Q: The target is ribonuclease VapC from Bacillota, and the binder is a 94-residue minibinder.
Target sequence: MKDNRNGPRRTISVSRRYVLDACALLAFLQDEPGAQMIEDLLVADDTEVFVSAINLGEVFYVIHRSFGEAAATEVETRLLETPKVRVLEASWARVRSAAKLKAGGGISFADCFGAALANEMDAILVTSDADFRQLESDGRTRIAWLA
Starting binder sequence: RERERERRDDDDDDDRVERKVRKVLLKIKLDLLLVLRKDFDKDEREILRKVFRAFRDFIRANPRVLDENPDDYLREFKKVIEEVVEIIERKRRR

In silico complex, binder last:
């Protein structure tokens, strides 16, 4: 790979970067429409998958409410032990980026963390939450829509 | 109001059964992910997904199988997945 910068750009494999929000993770976990799209991202060699810790927290409390704390802890443990899934903390820089998006209105603060993280990582946000349609329309976040 | 109460009682039991099914599906989905992340090709992964879908469809149609011991169902899923993986790997070595 010594001369990669000077070689022809024919079959360059660029890692595809994705952020999963809470609804995407829940669709996968509960086998809802779109679950196979998430599976494919999680098994592909040419993808990177990121999750905001805020959105993982949403998954935790939804599973906790539905099935109890033991089930939520099992989901948390299994996701954190999956190297493919990189959970990123809500540093103040990330909180500020989410707050800037929140100031535009129309989406919850928790949802802003997923979108802001996607922008930070130069990634595509995977979601089924229609509240993101305006953000996509404004060109502020790239989105891959679940089914 | 009496019909509404009767429907609520039936709905509560249906909700509990549905939650039990969803909880089992959650667990086998996580086990499936571990297997799908192994070095398999697209066709091999599809076979494994078909095993998952068969187990999913069966408990959705027959949720009472979970009344006795849902852990037995989870162990059966894991056993079948491991057997299918062994068959896939044996074919590769031919």
């Amino acid at each position: 790979m010594k001369d990669n910068r000077n070689g022809p750009r024919r079959t360059i494999s660029v890692s595809r970067r994705y952020v999963l929000d809470a609804c995407a993770l829940l669709a996968f976990l509960q086998d809802e429409p779109g679950a196979q799209m998430i599976e494919d991202l999680l098994v592909a060699d040419d993808t990177e998958v990121f999750v905001s810790a805020i959105n993982l927290g949403e998954v935790f409390y939804v599973i906790h409410r539905s099935f109890g704390e033991a089930a939520a802890t099992e989901v948390e443990t299994r996701l954190l032990e999956t190297p493919k899934v990189r959970v990123l903390e809500a540093s103040w820089a990330r909180v500020r980026s989410a707050a800037k998006l929140k100031a535009g209105g129309g989406i919850s603060f928790a949802d802003c963390f997923g979108a802001a993280l996607a922008n930070e990582m130069d990634a595509i946000l995977v979601t089924s939450d229609a509240d993101f349609r305006q953000l996509e329309s404004d060109g502020r976040t790239r989105i891959a829509w679940l089914a | 109001r009496e019909r509404e109460r009767e429907r609520r009682d039936d709905d509560d039991d249906d909700d509990r059964v549905e939650r039990k099914v969803r909880k089992v599906l959650l667990k086998i989905k996580l086990d499936l992910l571990l297997v799908l992340r192994k070095d398999f090709d697209k066709d091999e992964r599809e076979i494994l997904r078909k095993v998952f879908r068969a187990f999913r469809d069966f408990i959705r149609a027959n949720p009472r199988v979970l009344d006795e011991n849902p852990d037995d169902y989870l162990r059966e899923f894991k056993k079948v997945i491991e057997e299918v993986v062994e068959i896939i790997e044996r074919k590769r070595r031919r």
Every structure and every binding outcome discussed here is computed, not measured. The first candidate combines two substitutions, Leu36 to Phe in the binder's loop and Arg53 to Asn in its helix 2. I'm tempted to drop it from the panel. Would that mean missing a better binder?

A: No, drop it; it is predicted to bind about the same as the starting design, which remains the running best. Leu36 packs on the target's Glu39 and Val43, while Phe36 packs on Leu42 and Val43. Arg53 only grazes the target's Gln36, and Asn53 does little more, brushing Gln36 and Glu39. Probably one hydrophobic side chain is simply standing in for another at position 36.

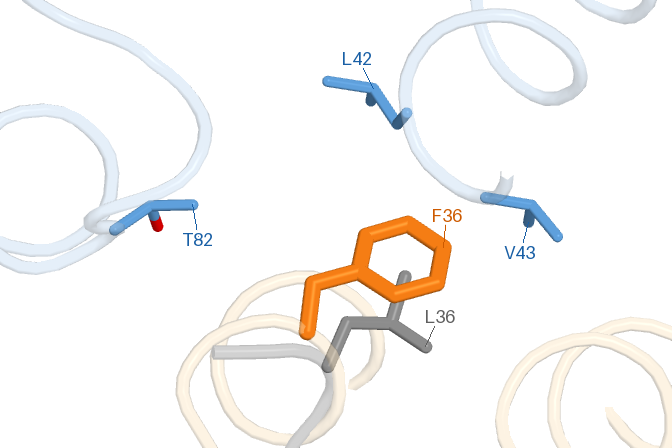
Close-up of Leu36 to Phe beside the target's Leu42, Val43 and Thr82, with the old side chain gray, the new one orange and the target's residues blue. Only one of the repeated predictions is pictured each time, with dashes for its possible hydrogen bonds; the discussion ignores those that don't recur across predictions.

Q: Next, Leu33 to Asn in helix 1 with Arg45 to Met in helix 2. Is this pair a neutral change as far as binding goes?

A: No, it's detrimental, with a large predicted loss. Leu33 packs on the target's Phe28 and Leu42; Asn33 keeps Phe28 but loses Leu42. At position 45, Arg and Met both pack on the target's Val43. A likely contributor is the polar Asn, which suits a greasy contact poorly, though the pair was only tested together. The running best is unchanged.

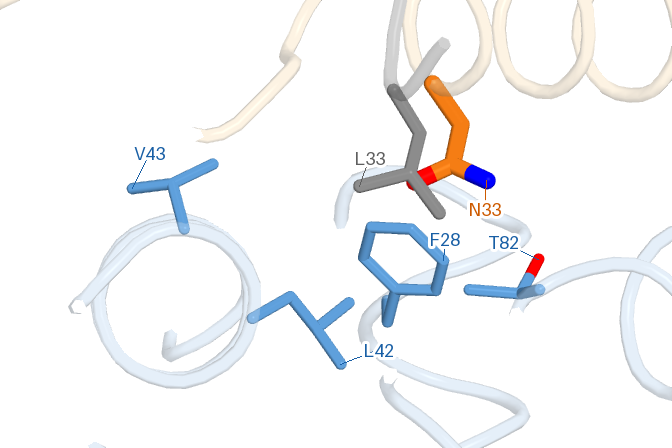
Close-up of Leu33 to Asn near the target's Phe28, Leu42, Val43 and Thr82.

Q: Take Leu26 to Tyr in helix 1 and Arg49 to Glu in helix 2. Does this candidate enhance binding of the binder to the target?

A: No, it is predicted to reduce binding, and the running best stays. Leu26 packs on the target's Leu29, Phe67 and Val75. Tyr26 trades Phe67 for Ile63 and adds a hydrogen bond to the backbone of Ala71. Arg49 forms salt bridges with the target's Glu39 and Asp40; Glu49 instead brings a negative charge close to those same two acids. That charge reversal may well be costly, but the result can't be pinned on it alone.

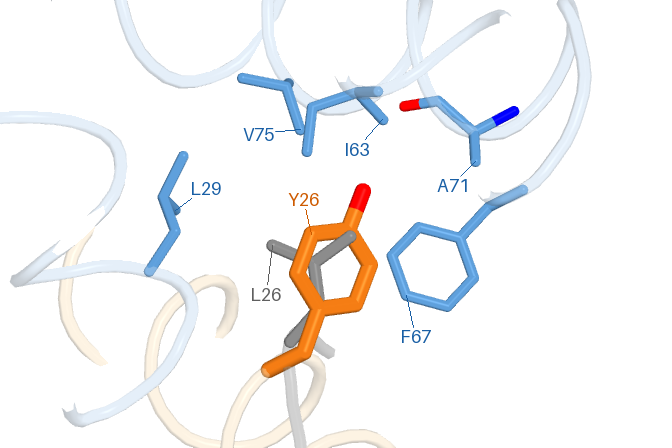
Close-up of Leu26 to Tyr with the target's Leu29, Ile63, Phe67, Ala71 and Val75.

Q: Now Arg22 to Leu in helix 1, together with Leu36 to Glu in the loop. Would this disrupt binding to the target?

A: Yes, binding is badly disrupted in the prediction, so the running best stands. Arg22 hydrogen-bonds to the target's Gln30 and packs on Phe67; Leu22 keeps only the Phe67 contact. Leu36 packs on the target's Glu39 and Val43, whereas Glu36 hardly meets Val43. A charged side chain is probably a poor substitute for Leu against Val43, though how much each substitution contributes is unknown.

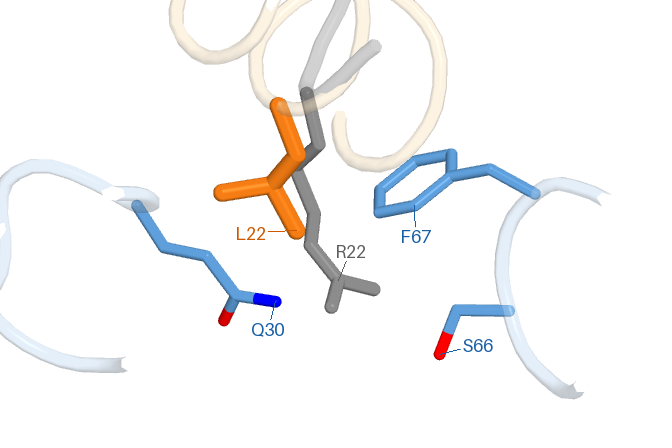
Close-up of Arg22 to Leu with the target's Gln30, Ser66 and Phe67.

Q: Classify the effect of Arg22 to Tyr plus Leu34 to Tyr, both in helix 1, on binding to the target as increased, decreased, or unchanged.

A: Decreased, by prediction; the running best holds. Tyr22 still packs on the target's Phe67 but gives up Arg22's hydrogen bond to Gln30. Position 34 sits at the margin, where Leu and Tyr alike make only slight contact with the target's Arg78. Elsewhere, Leu36 loses its packing on Glu39. These modest changes don't clearly explain the drop.

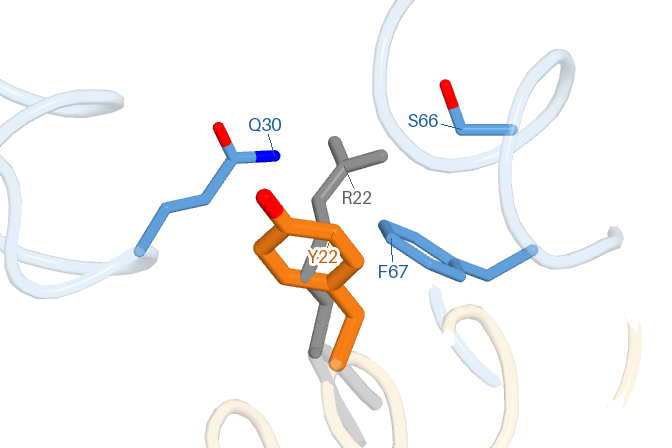
Close-up of Arg22 to Tyr with the target's Gln30, Ser66 and Phe67.

Q: Leu30 to Phe in helix 1 comes with Arg45 to Met in helix 2. I'm tempted to drop this candidate from the panel. Would that mean missing a better binder?

A: No, drop it; predicted binding declines, and the running best is kept. Leu30 packs on the target's Leu29, Val75 and Arg78, and its backbone hydrogen-bonds to Arg78. Phe30 keeps all three packing contacts and adds Leu79, but that hydrogen bond is gone. Met45 packs on the target's Val43, as Arg45 does. The contacts leave open which substitution is responsible.

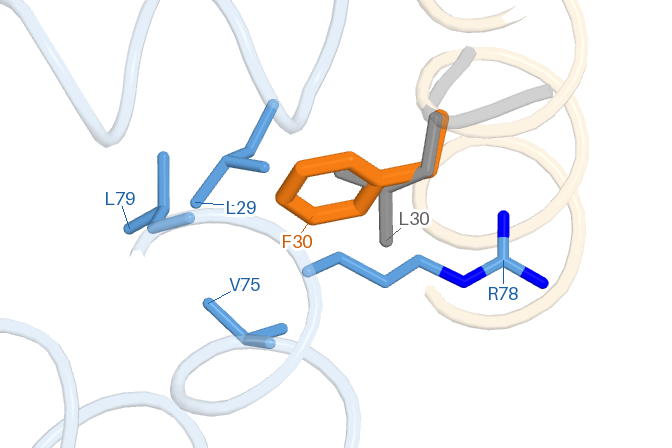
Close-up of Leu30 to Phe with the target's Leu29, Val75, Arg78 and Leu79.

Q: Consider Arg19 to Trp and Arg22 to Val, both in helix 1. Is this pair a neutral change as far as binding goes?

A: No, it's predicted to be detrimental, and the running best remains. Arg19 packs on the target's Phe67; Trp19 does too, and also reaches Ala71. Val22 keeps Arg22's contact with Phe67 without the hydrogen bond to Gln30. The whole binder shifts in its modelled position, and Leu30 loses the target's Val75. With so much moving at once, the contacts don't single out a cause.

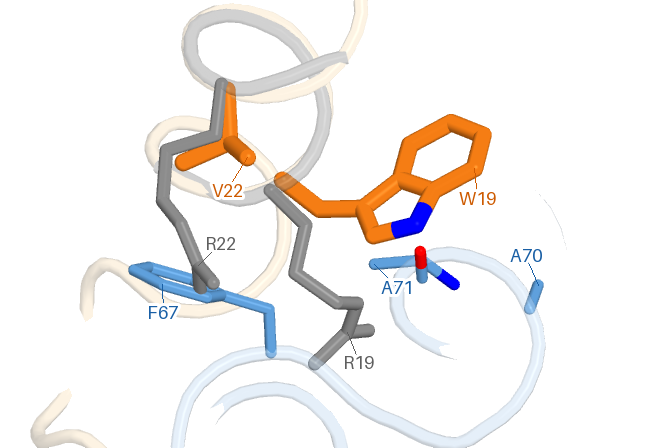
Close-up of Arg19 to Trp and Arg22 to Val with the target's Phe67, Ala70 and Ala71.

Q: Lys27 to Asn and Leu33 to Gln are also both in helix 1. Does this candidate enhance binding of the binder to the target?

A: No, it greatly reduces predicted binding, leaving the running best in place. Lys27 packs on the target's Glu74, while Asn27 has no lasting contact. Leu33 packs on the target's Phe28 and Leu42; Gln33 retains only Phe28. Placing a polar side chain at this hydrophobic spot is a plausible part of the loss, alongside the missing Lys27 contact.

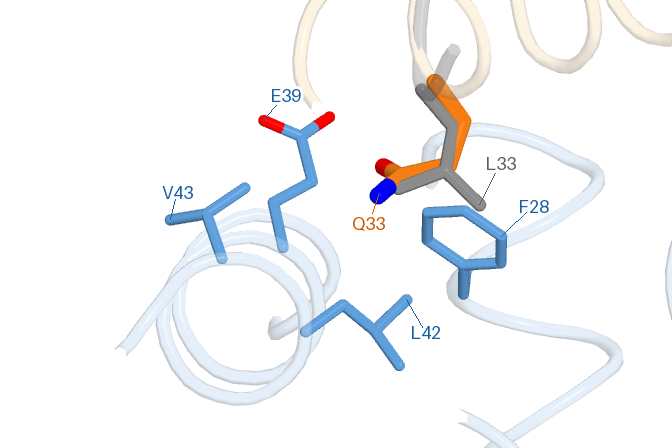
Close-up of Leu33 to Gln with the target's Phe28, Glu39, Leu42 and Val43.

Q: Next come Arg22 to Met and Leu30 to Phe, again in helix 1. Would they disrupt binding to the target?

A: No, they are predicted to enhance binding, so both carry forward in a new running best. Met22 packs on the target's Phe67 but lacks Arg22's hydrogen bond to Gln30. Phe30 packs on Phe28, Leu29, Arg78 and Leu79, giving up Leu30's contact with Val75 and its backbone hydrogen bond to Arg78. The larger aromatic ring probably helps fill this greasy surface, but the gain belongs to the pair.

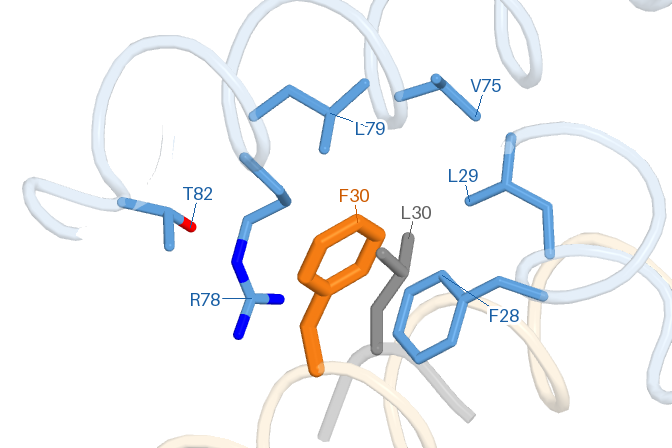
Close-up of Leu30 to Phe with the target's Phe28, Leu29, Val75, Arg78, Leu79 and Thr82.

Q: On that background, classify the effect of Leu26 to Phe in helix 1 plus Arg60 to Leu in helix 2 on binding to the target as increased, decreased, or unchanged.

A: Increased, according to the prediction. Both substitutions join Met22 and Phe30 in the new running best. Leu26 packs on the target's Leu29, Ala71 and Val75; Phe26 holds all three and adds Ile63 and Phe67. Arg60 hydrogen-bonds to the backbone of the target's Gln30, whereas Leu60 makes no stable contact. The extra hydrophobic contact at position 26 likely outweighs that lost bond.

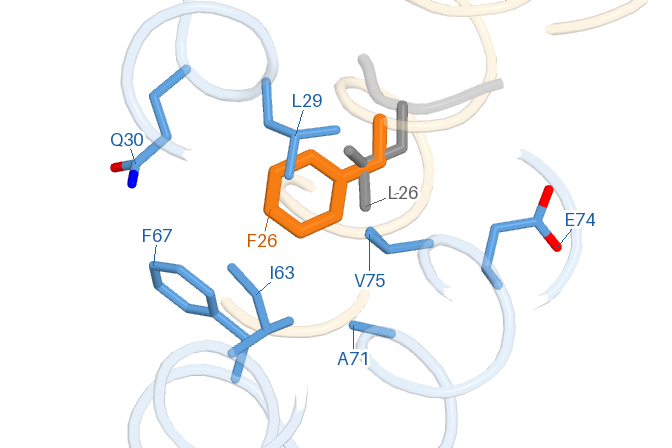
Close-up of Leu26 to Phe with the target's Leu29, Gln30, Ile63, Phe67, Ala71, Glu74 and Val75.

Q: Arg19 to Leu and Lys29 to Val are both in helix 1. I'm tempted to drop this candidate from the panel. Would that mean missing a better binder?

A: No, drop it; predicted binding falls sharply, and the running best is unchanged. Arg19 packs on the target's Phe67. Lys29 packs on Phe28, hydrogen-bonds to its backbone, and forms salt bridges with Asp31 and Glu39. The model gives no reliable placement for the new complex, so its contacts can't be read. Val29 has no charge with which to replace those salt bridges, a probable part of the problem.

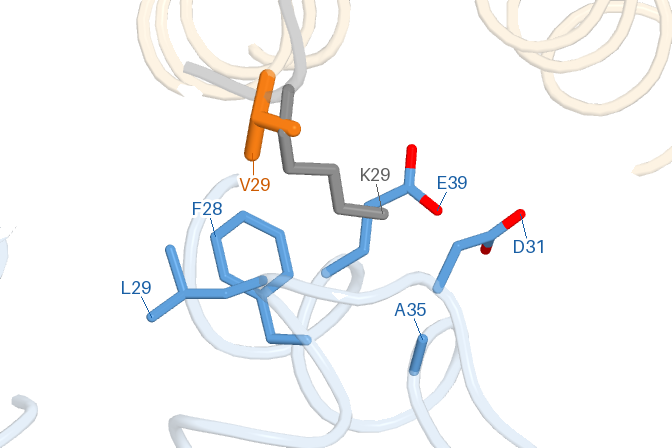
Close-up of Lys29 to Val with the target's Phe28, Leu29, Asp31, Ala35 and Glu39.

Q: Now Lys27 to Pro in helix 1, with Arg45 to Gln in helix 2. Is this pair a neutral change as far as binding goes?

A: No, it's strongly detrimental in the prediction, and the running best stays. Lys27 packs on the target's Glu74 and forms a salt bridge with it; Pro27 keeps only the packing. Arg45 now has a salt bridge with the target's Asp40, while Gln45 just skims Val43. Besides those lost charge pairs, proline tends to break helices, which may add to the damage.

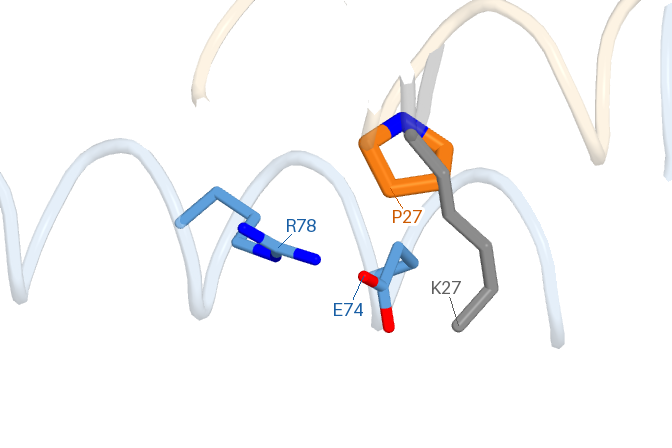
Close-up of Lys27 to Pro with the target's Glu74 and Arg78.

Q: Arg19 to Val is paired with Met22 to Phe, both in helix 1. Does this candidate enhance binding of the binder to the target?

A: No, predicted binding is essentially unaltered, so the running best is kept. Val19 packs on the target's Phe67, as Arg19 does. Met22 touches only Phe67, but Phe22 packs on Gln30, Ile63, Phe67, Ala71 and Val75. The binder shifts, however, and Phe26 loses Leu29, Ile63 and Phe67. The new aromatic contacts probably just replace those given up by Phe26.

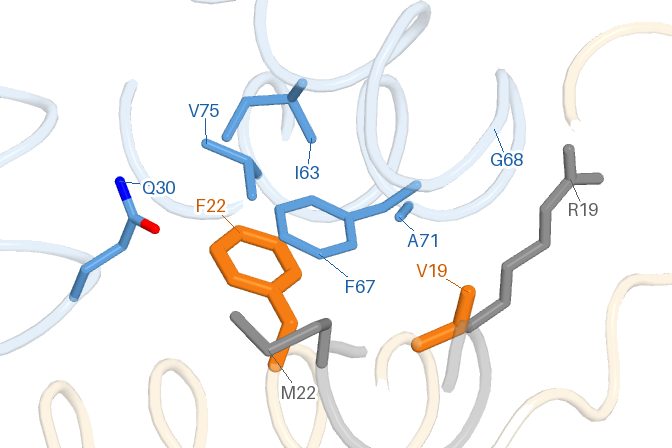
Close-up of Met22 to Phe and Arg19 to Val with the target's Gln30, Ile63, Phe67, Gly68, Ala71 and Val75.

Q: Helix 2 supplies both of the next substitutions, Arg45 to Leu and Arg53 to Met. Would they disrupt binding to the target?

A: Yes, binding is predicted to weaken, and the running best remains. Arg45 forms a salt bridge with the target's Asp40, and Arg53 forms one with Asp31. Neither Leu45 nor Met53 holds any stable contact. Losing two positive charges opposite acidic residues is the likeliest reason, though their separate shares are unknown.

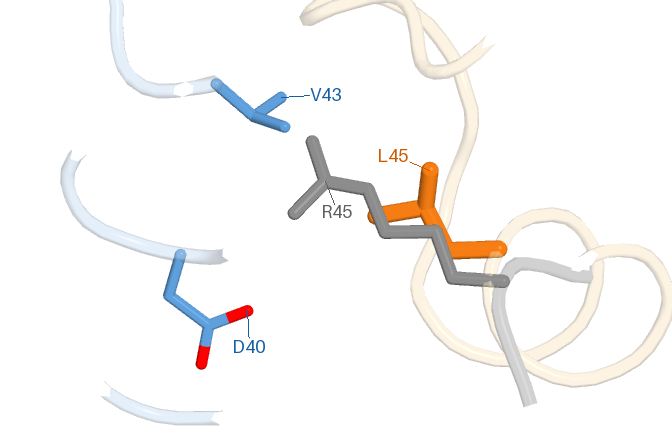
Close-up of Arg45 to Leu with the target's Asp40 and Val43.

Q: Back in helix 1, classify the effect of Arg19 to Thr plus Lys23 to Glu on binding to the target as increased, decreased, or unchanged.

A: Decreased, as modelled; the running best holds. Thr19 still packs on the target's Phe67. Lys23 packs on Ala70 and Ala71, and Glu23 keeps just Ala71. Nearby, Lys27 loses its salt bridge with the target's Glu74. A negative charge at position 23 probably suits the neighborhood of Glu74 less well than a positive one.

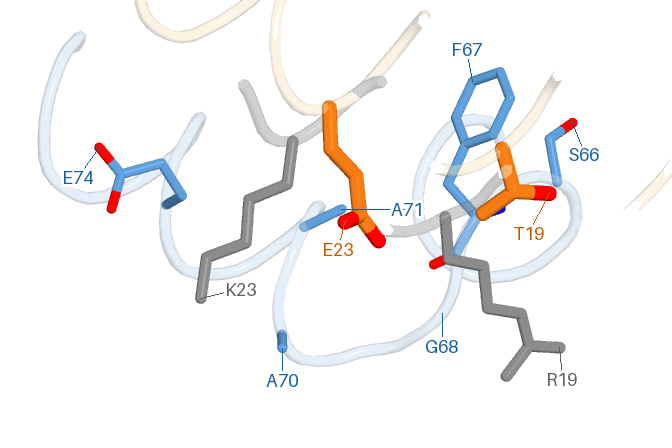
Close-up of Lys23 to Glu and Arg19 to Thr with the target's Ser66, Phe67, Gly68, Ala70, Ala71 and Glu74.

Q: Phe30 to Glu in helix 1 joins Lys38 to Leu in the loop. I'm tempted to drop this candidate from the panel. Would that mean missing a better binder?

A: No, drop it; predicted binding declines steeply, and the running best stands. Phe30 packs on the target's Phe28, Leu29, Arg78 and Leu79. Glu30 gains a salt bridge with Arg78 but loses that packing. Lys38 has a salt bridge with the target's Asp45, while Leu38 finds no stable partner. The binder also shifts. One new charge pair probably can't repay the lost hydrophobic contact.

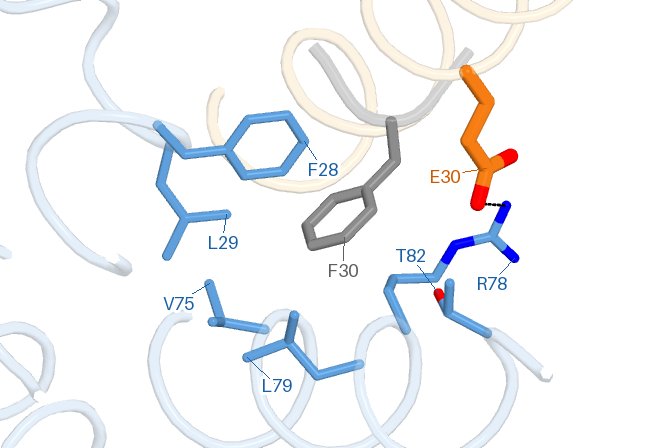
Close-up of Phe30 to Glu with the target's Phe28, Leu29, Val75, Arg78, Leu79 and Thr82.

Q: Take Lys38 to Glu in the loop and Arg56 to Gly in helix 2. Is this pair a neutral change as far as binding goes?

A: Yes, neutral by prediction, so the running best is not replaced. Lys38's salt bridge with the target's Asp45 gives way to a Glu38 that sits near the same acid with like charge. Arg56 forms a salt bridge with the target's Asp31, and Gly56 touches nothing. Asp31 has other positive partners in the binder, which may cushion that loss; the contacts don't explain why the change at 38 is tolerated.

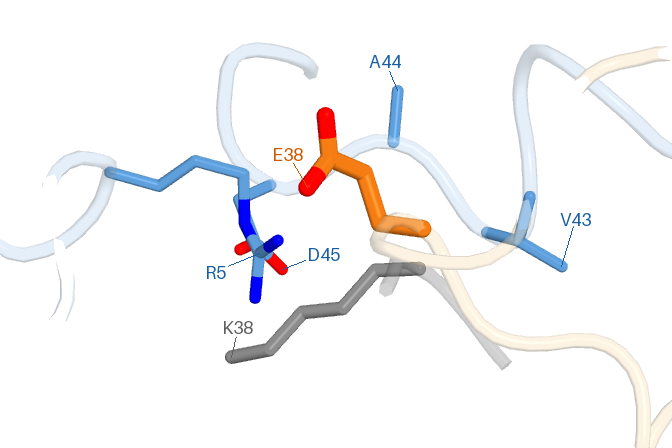
Close-up of Lys38 to Glu with the target's Arg5, Val43, Ala44 and Asp45.

Q: Which design is the overall best, and what does this target want from a binder?

A: The best is the starting design with Arg22 to Met, Leu26 to Phe, Leu30 to Phe and Arg60 to Leu, predicted to bind far better than the start.
Final binder sequence: RERERERRDDDDDDDRVERKVMKVLFKIKFDLLLVLRKDFDKDEREILRKVFRAFRDFILANPRVLDENPDDYLREFKKVIEEVVEIIERKRRR

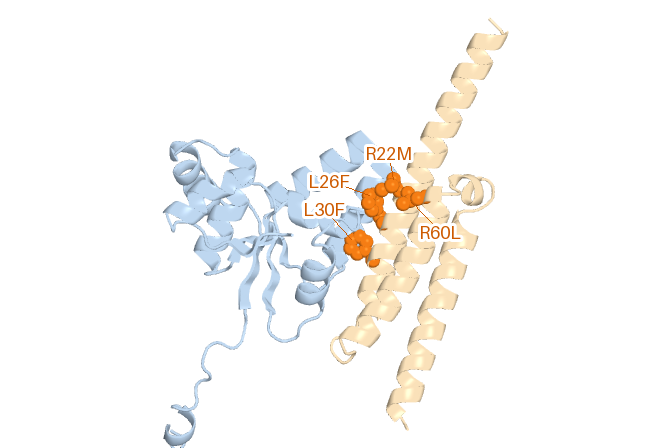
The whole final complex, with the target pale blue, the binder pale orange, and the side chains that differ from the start as orange spheres.

The predictions favor a hydrophobic stripe along helix 1. Positions 26 and 30 pack against the target's Phe28, Leu29, Ile63, Phe67, Ala71, Val75 and Leu79, and Phe at each appears in an improved pair. Even so, Phe30 also appears in a weaker pair, so partners matter. Keep Leu at 33: both polar replacements came with large predicted losses. Position 22 is less settled, since Met and Phe hold up in some pairs while Leu, Tyr and Val sit in weaker ones. At loop position 36, Phe is tolerated, but Glu accompanies a large loss.

Around that stripe, the target's Asp31, Glu39, Asp40 and Glu74 favor positive side chains: Lys27 and Lys29 in helix 1, Arg45, Arg49 and Arg53 in helix 2. Avoid negative charge at 23 or 49, and proline at 27. Not every charge pair is essential, as Lys38 and Arg56 can be replaced together at little predicted cost. Because every candidate changes two positions, these remain leanings, not isolated effects.